# Designing a minibinder against an acetyltransferase surface

A surface that mixes charged and greasy side chains poses a chemical problem. A binder gains by covering nonpolar groups, but every charge it buries gives up water and needs something in return. The target here, a putative acetyltransferase from Austwickia chelonae, offered such a surface: an acid-rich helix with aromatic residues, beside a set of strands.

Target sequence: MKAQRKFDALDLRDGEKRLRALDEDDVEAVHRACQDPEMHRWLTRLPDPYTLEHAHDYVHEFSRELEKSGAGIALAIEHEGQFAGTIALAETDWENSQTKIGYWVVPWRRGHGLAAWASSVLGTWALLDQGIERVVLRAATGNLASQRAAEKAGYIAEGIERSSVATPGGRGDMKVYSLIRSDLEN

Starting 66-residue minibinder: MSLSEREKEELLERIVERHEFLVKNGVFPDDDDSRDAFSLITRLFRKGMLSRDQYVQLAVMFLFNF

All structures and effects below came from a prediction model and may not reflect real binding. Each variant was made from, and compared with, the current lead, initially the starting design.

## Tyr55→Leu and Met61→Phe

In the binder's third helix, Tyr55 lay against the target's Glu61, Phe62 and Glu65, while Met61 grazed the target's Arg45. For predicted binding, the pair was very harmful. No reliable pose emerged. Leucine may have been a poor substitute for a broad ring with a polar tip, though the bulkier Phe61 could also have been responsible.

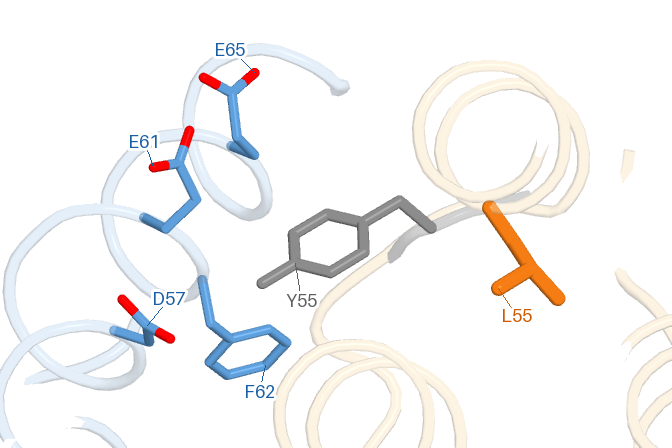
Tyr55→Leu overlaid on the earlier pose near target Glu61, Phe62 and Glu65, with the old side chain gray, the new one orange and target residues blue. The close-ups each come from a single predicted structure, whose polar contacts are dashed; only those that persist from model to model count as bonds in the text.

## Val60→Leu and Leu63→Lys

Both third-helix residues touched the target's Phe62, and Leu63 also met its Tyr58. Applied to the current lead, these edits disfavored modelled binding. Leu60 reached further, to the target's Leu66, Ala90 and Glu91, but Lys63 gave up the aromatic contacts and sat near the target's Arg138. Trading nonpolar packing for charge repulsion probably outweighed any gain.

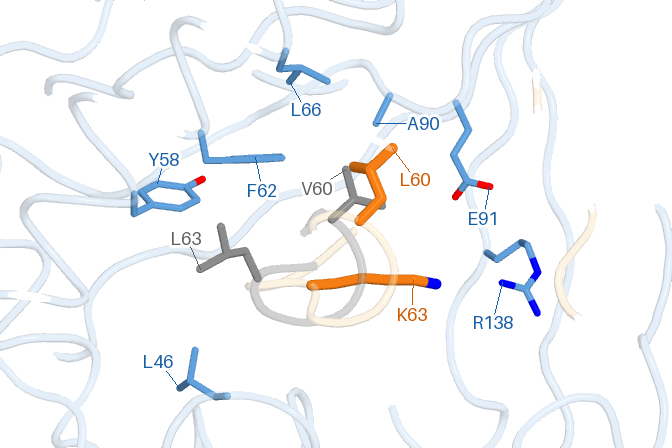
Val60→Leu and Leu63→Lys with target Tyr58, Phe62, Leu66 and Arg138.

## Arg52→Tyr and Val60→Ile

The binder's Arg52, in the third helix, formed a salt bridge with the target's Glu65 and rested against its Lys68 and Ser69. Val60 touched the target's Phe62. I'd call this pair a heavy loser for predicted binding. The model could not place the binder confidently. Tyrosine cannot form that salt bridge, a plausible cause, although Ile60 was not tested separately.

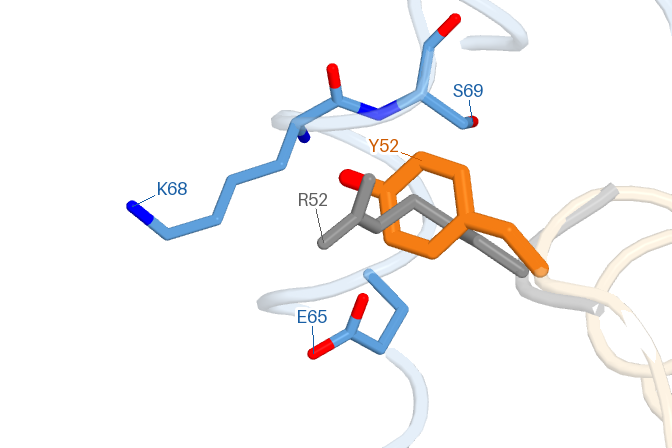
Arg52→Tyr with target Glu65, Lys68 and Ser69.

## Ser2→Tyr and Met61→Glu

Ser2, in the binder's N-terminal loop, had no steady partner, and Met61 only brushed the target's Arg45. For binding to the target, the edits were predicted to be harmful. Yet Tyr2 met the target's Glu91 and Thr92, hydrogen-bonding to the latter's backbone, and Glu61 formed a salt bridge with its Arg45. These added contacts did not explain the decline.

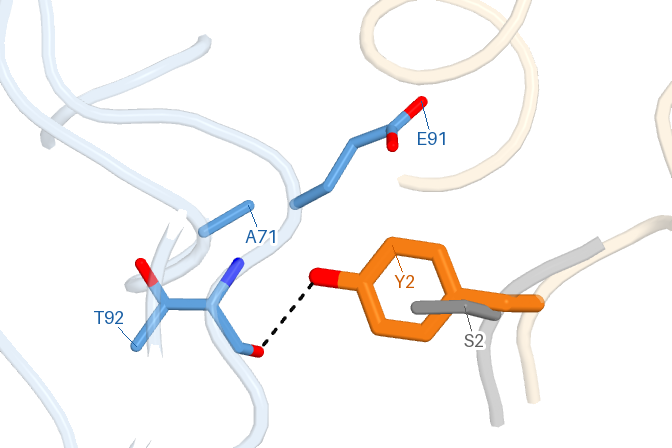
Ser2→Tyr with target Ala71, Glu91 and Thr92.

## Met61→Arg and Phe66→Gln

The binder's Met61 bordered the target's Arg45. Its terminal Phe66 lay across the target's Ala88, Ala90, Lys100, Ile101 and Gly102, with a backbone hydrogen bond to Arg138. Together, the edits disfavored predicted binding.

Arg61 brought a positive charge beside the target's Arg45. Gln66 left the strands for a backbone hydrogen bond with the target's Trp42, and the binder's Phe64 lost part of its packing. Repulsion, the rearranged tail or both may have been the cost.

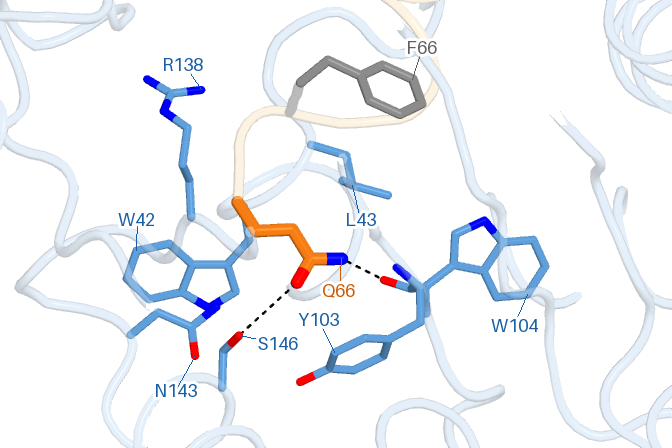
Phe66→Gln near target Trp42, Tyr103 and Arg138, with the old binder overlaid on the new pose.

## Phe38→Lys and Arg43→Val

In the binder's second helix, Phe38 nestled against the target's Pro47, His54 and Asp57, while Arg43 had no regular partner. I'd expect this variant to be a major loser for binding. It yielded no dependable pose. Flexible, charged lysine probably could not replace the ring's packing, though valine, a weak helix former, may also have unsettled the binder.

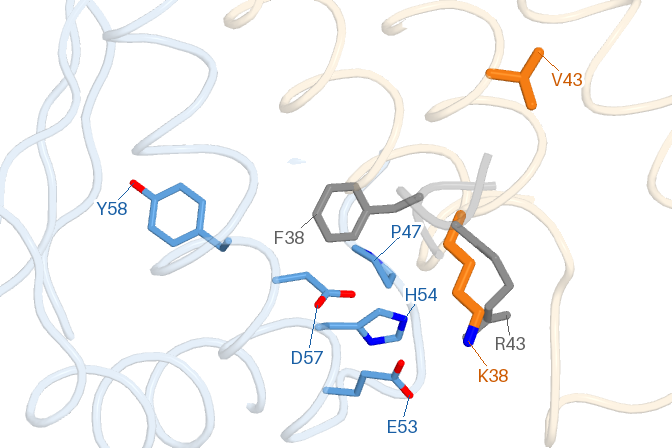
Phe38→Lys and Arg43→Val overlaid on the earlier pose near target Pro47, His54 and Asp57.

## Glu5→Gln and Asp53→Ala

Glu5, in the binder's first helix, made no lasting contact, and Asp53, in the third, skimmed the target's Ser69. For modelled binding, the edits were inconsequential, and they were not kept. Gln5 brushed the target's Glu91, Ala53 had no steady partner, and the salt bridge from binder Glu9 to target Arg45 disappeared. These peripheral interactions apparently mattered little.

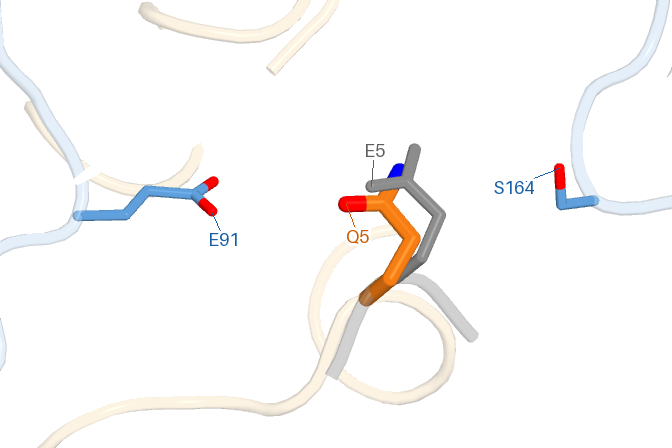
Glu5→Gln with target Glu91 and Ser164.

## Met1→Ile and Arg46→Tyr

The binder's Met1 had no stable contact, whereas Arg46, in the second helix, formed salt bridges with the target's Asp57 and Glu61. Applied to the current lead, the pair strongly disfavored computed binding. Neither new residue found a partner, the pose shifted, and the binder's Phe45 and Tyr55 lost the target's Glu61. A rigid ring at position 46 may have fitted this acidic patch poorly.

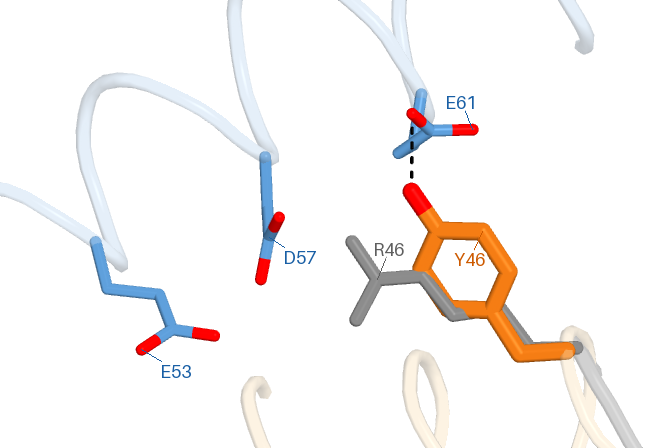
Arg46→Tyr with target Glu53, Asp57 and Glu61.

## Asp33→Glu and Phe64→His

The binder's loop residue Asp33 sat near the similarly charged Glu53 of the target. Phe64, in the tail, occupied a pocket lined by the target's Tyr58, Thr86, Ala88, Gly102, Tyr103 and Trp104. I'd call these edits neutral for predicted binding, and the lead stayed unchanged.

Glu33 preserved the unfavorable charge pairing. His64 made less extensive packing but hydrogen-bonded to the target's Tyr58 and Thr86, which may have compensated.

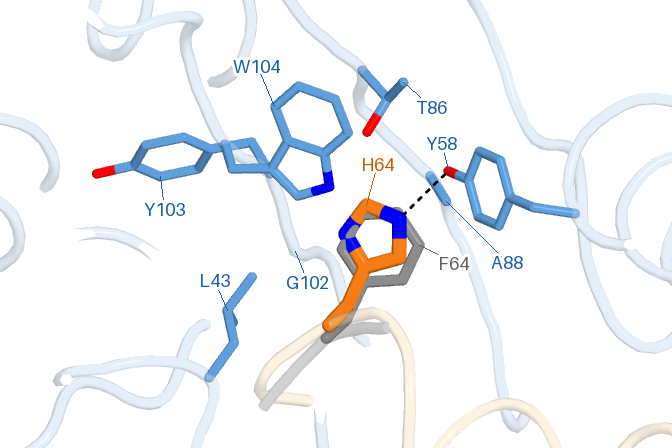
Phe64→His with target Tyr58, Thr86, Gly102 and Tyr103.

## Met1→Ser and Arg52→Lys

The binder's Met1 was unengaged, while Arg52 paired with the target's Glu65 and touched its Lys68 and Ser69. For binding, the model rated these edits harmful. Ser1 remained unengaged, and Lys52 kept only the Ser69 contact. Positive charge alone seemed insufficient, perhaps because lysine lacks arginine's reach and broad hydrogen-bonding head.

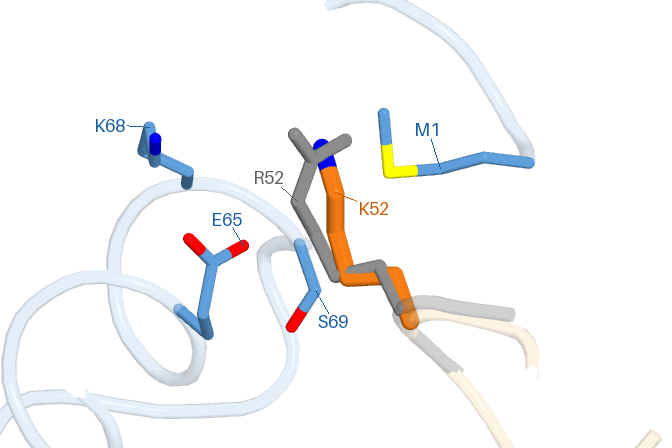
Arg52→Lys with target Glu65, Lys68 and Ser69.

## Ser39→Asp and Met61→Arg

Ser39, in the binder's second helix, hydrogen-bonded to the target's His54, and Met61 lightly touched the target's Arg45. Applied together, the edits sharply disfavored predicted binding. Asp39 lost the hydrogen bond, and Arg61 again faced a like charge. The binder's Lys8 and Glu9 also lost their salt bridges to the target's Glu91 and Arg45, suggesting that the disturbance spread across the interface.

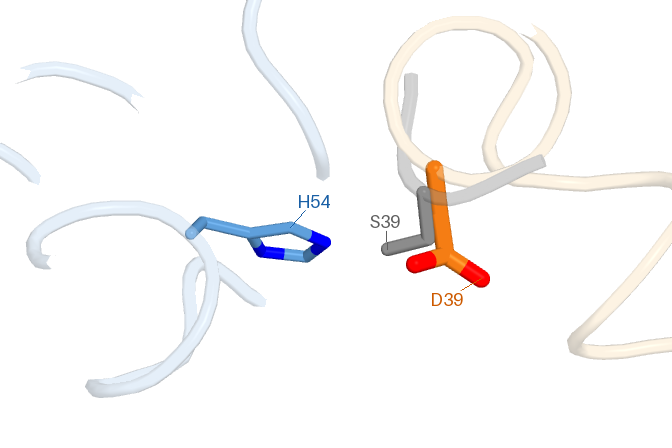
Ser39→Asp with target His54.

## Leu63→Val and Phe64→Met

The binder's Leu63 rested against the target's Tyr58 and Phe62, and Phe64 filled the adjoining pocket. I'd call this pair a winner for predicted binding, and it became the current lead.

Val63 retained both aromatic partners. Met64 kept the pocket contacts except Thr86, and the binder's Asn65 gained contact with the target's Leu43. A smaller side chain beside a more flexible one may have let the tail settle better, though neither edit could be credited alone.

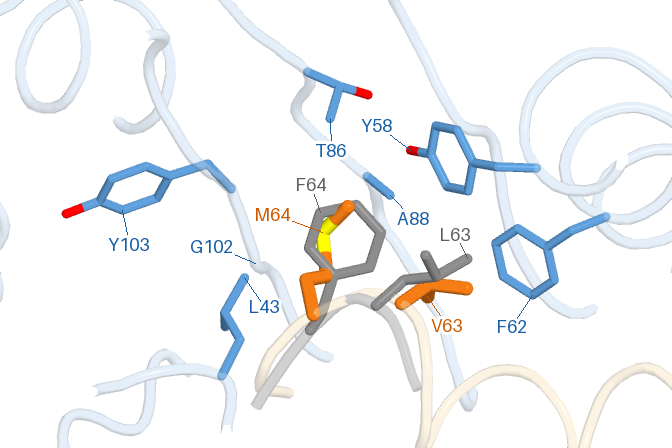
Leu63→Val and Phe64→Met with target Leu43, Tyr58, Phe62 and Tyr103.

## Ser2→Leu and Arg46→Gln

The binder's Ser2 still lacked a partner, and Arg46 bridged to the target's Asp57 and Glu61. For modelled binding, the edits were beneficial, and this variant became the current lead.

Leu2 lay against the target's Glu91 and Asp93, while Gln46 stayed against its Glu61 without salt bridges. Those bridges were therefore dispensable here, so their loss alone probably did not explain the Tyr46 result. Flexible, polar glutamine may have suited the patch better than a ring, and Leu2 may have supplied useful packing.

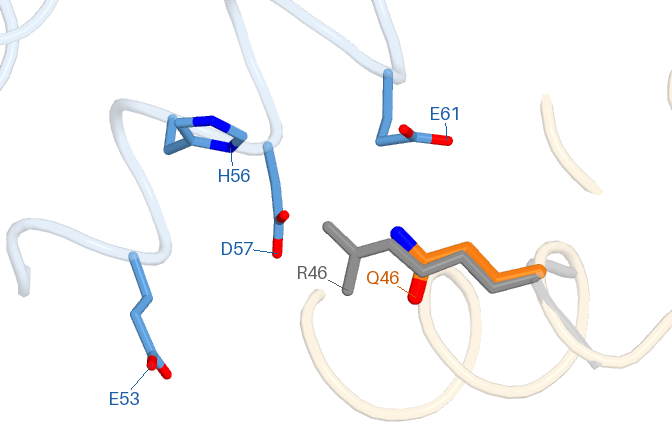
Arg46→Gln with target Glu53, Asp57 and Glu61.

## Phe45→Tyr and Tyr55→Arg

Phe45, in the binder's second helix, touched the target's Glu65, and Tyr55 covered its Glu61, Phe62 and Glu65. Applied to the current lead, the edits greatly disfavored predicted binding. No trustworthy pose was found. Despite the nearby acids, arginine may have been no better than leucine at replacing the ring, although Tyr45's added hydroxyl could have contributed.

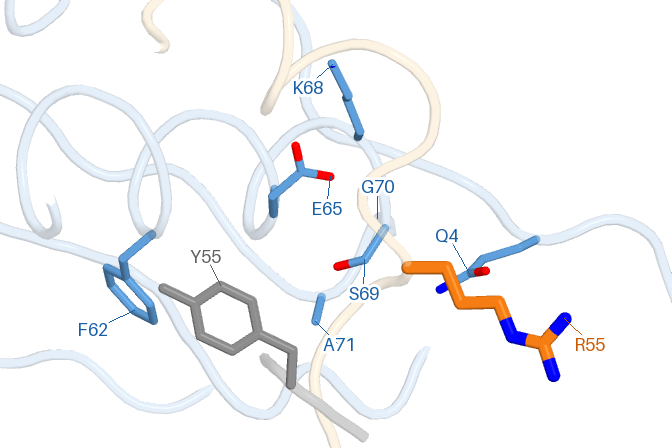
Tyr55→Arg overlaid on the earlier pose near target Phe62, Glu65 and Lys68.

## Asn65→Pro and Phe66→Gln

In the binder's tail, Asn65 touched the target's Leu43 and hydrogen-bonded to its Trp42 backbone, while Phe66 covered the strands. I'd call the pair neutral for computed binding, and it was not carried forward.

Pro65 met the target's Leu43 and Tyr103, and Gln66 again bonded to the Trp42 backbone. The binder's Glu5 and Glu9 gained salt bridges to the target's Arg138 and Arg171, possibly offsetting lost packing. Phe66 thus seemed replaceable, casting more suspicion on Arg61 in the earlier pairing.

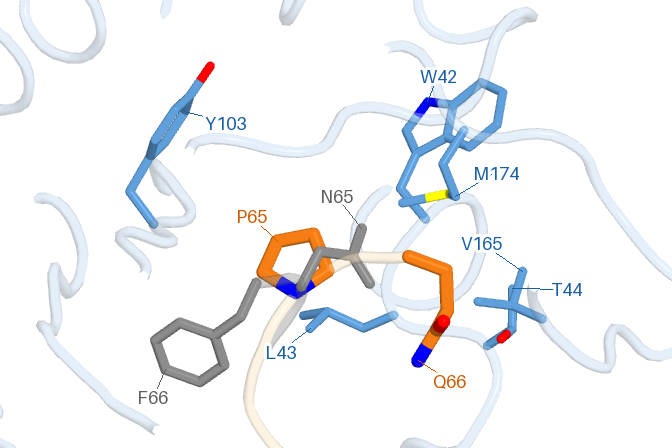
Asn65→Pro and Phe66→Gln near target Trp42, Leu43 and Tyr103, with the old binder overlaid on the new pose.

## The resulting design

The best design carried Ser2→Leu, Arg46→Gln, Leu63→Val and Phe64→Met. It was predicted to bind better than the start, with a confidently modelled interface.

Final sequence: MLLSEREKEELLERIVERHEFLVKNGVFPDDDDSRDAFSLITRLFQKGMLSRDQYVQLAVMFVMNF

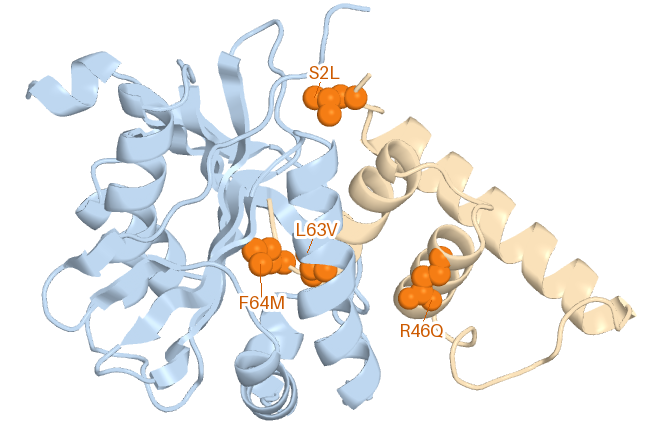
The final complex, with the target pale blue, the binder pale orange and the changed side chains as orange spheres.

## What this target wants

The predictions favored a binder that met the target's helix with aromatic rings at positions 38 and 55, a hydrogen-bonding Ser39 beside target His54, and Arg52 paired with target Glu65. They favored compact nonpolar residues at 60 and 63 against target Phe62, and methionine in the pocket at 64, where histidine was also tolerated. Leucine at 2 and glutamine at 46 did well together, while positions 65 and 66 allowed an alternative arrangement.

The predictions argued against lysine at 63, either charge at 61, tyrosine at 46, and replacing Phe38, Ser39, Arg52 or Tyr55. Because the edits came in pairs, each of these preferences remained an inference.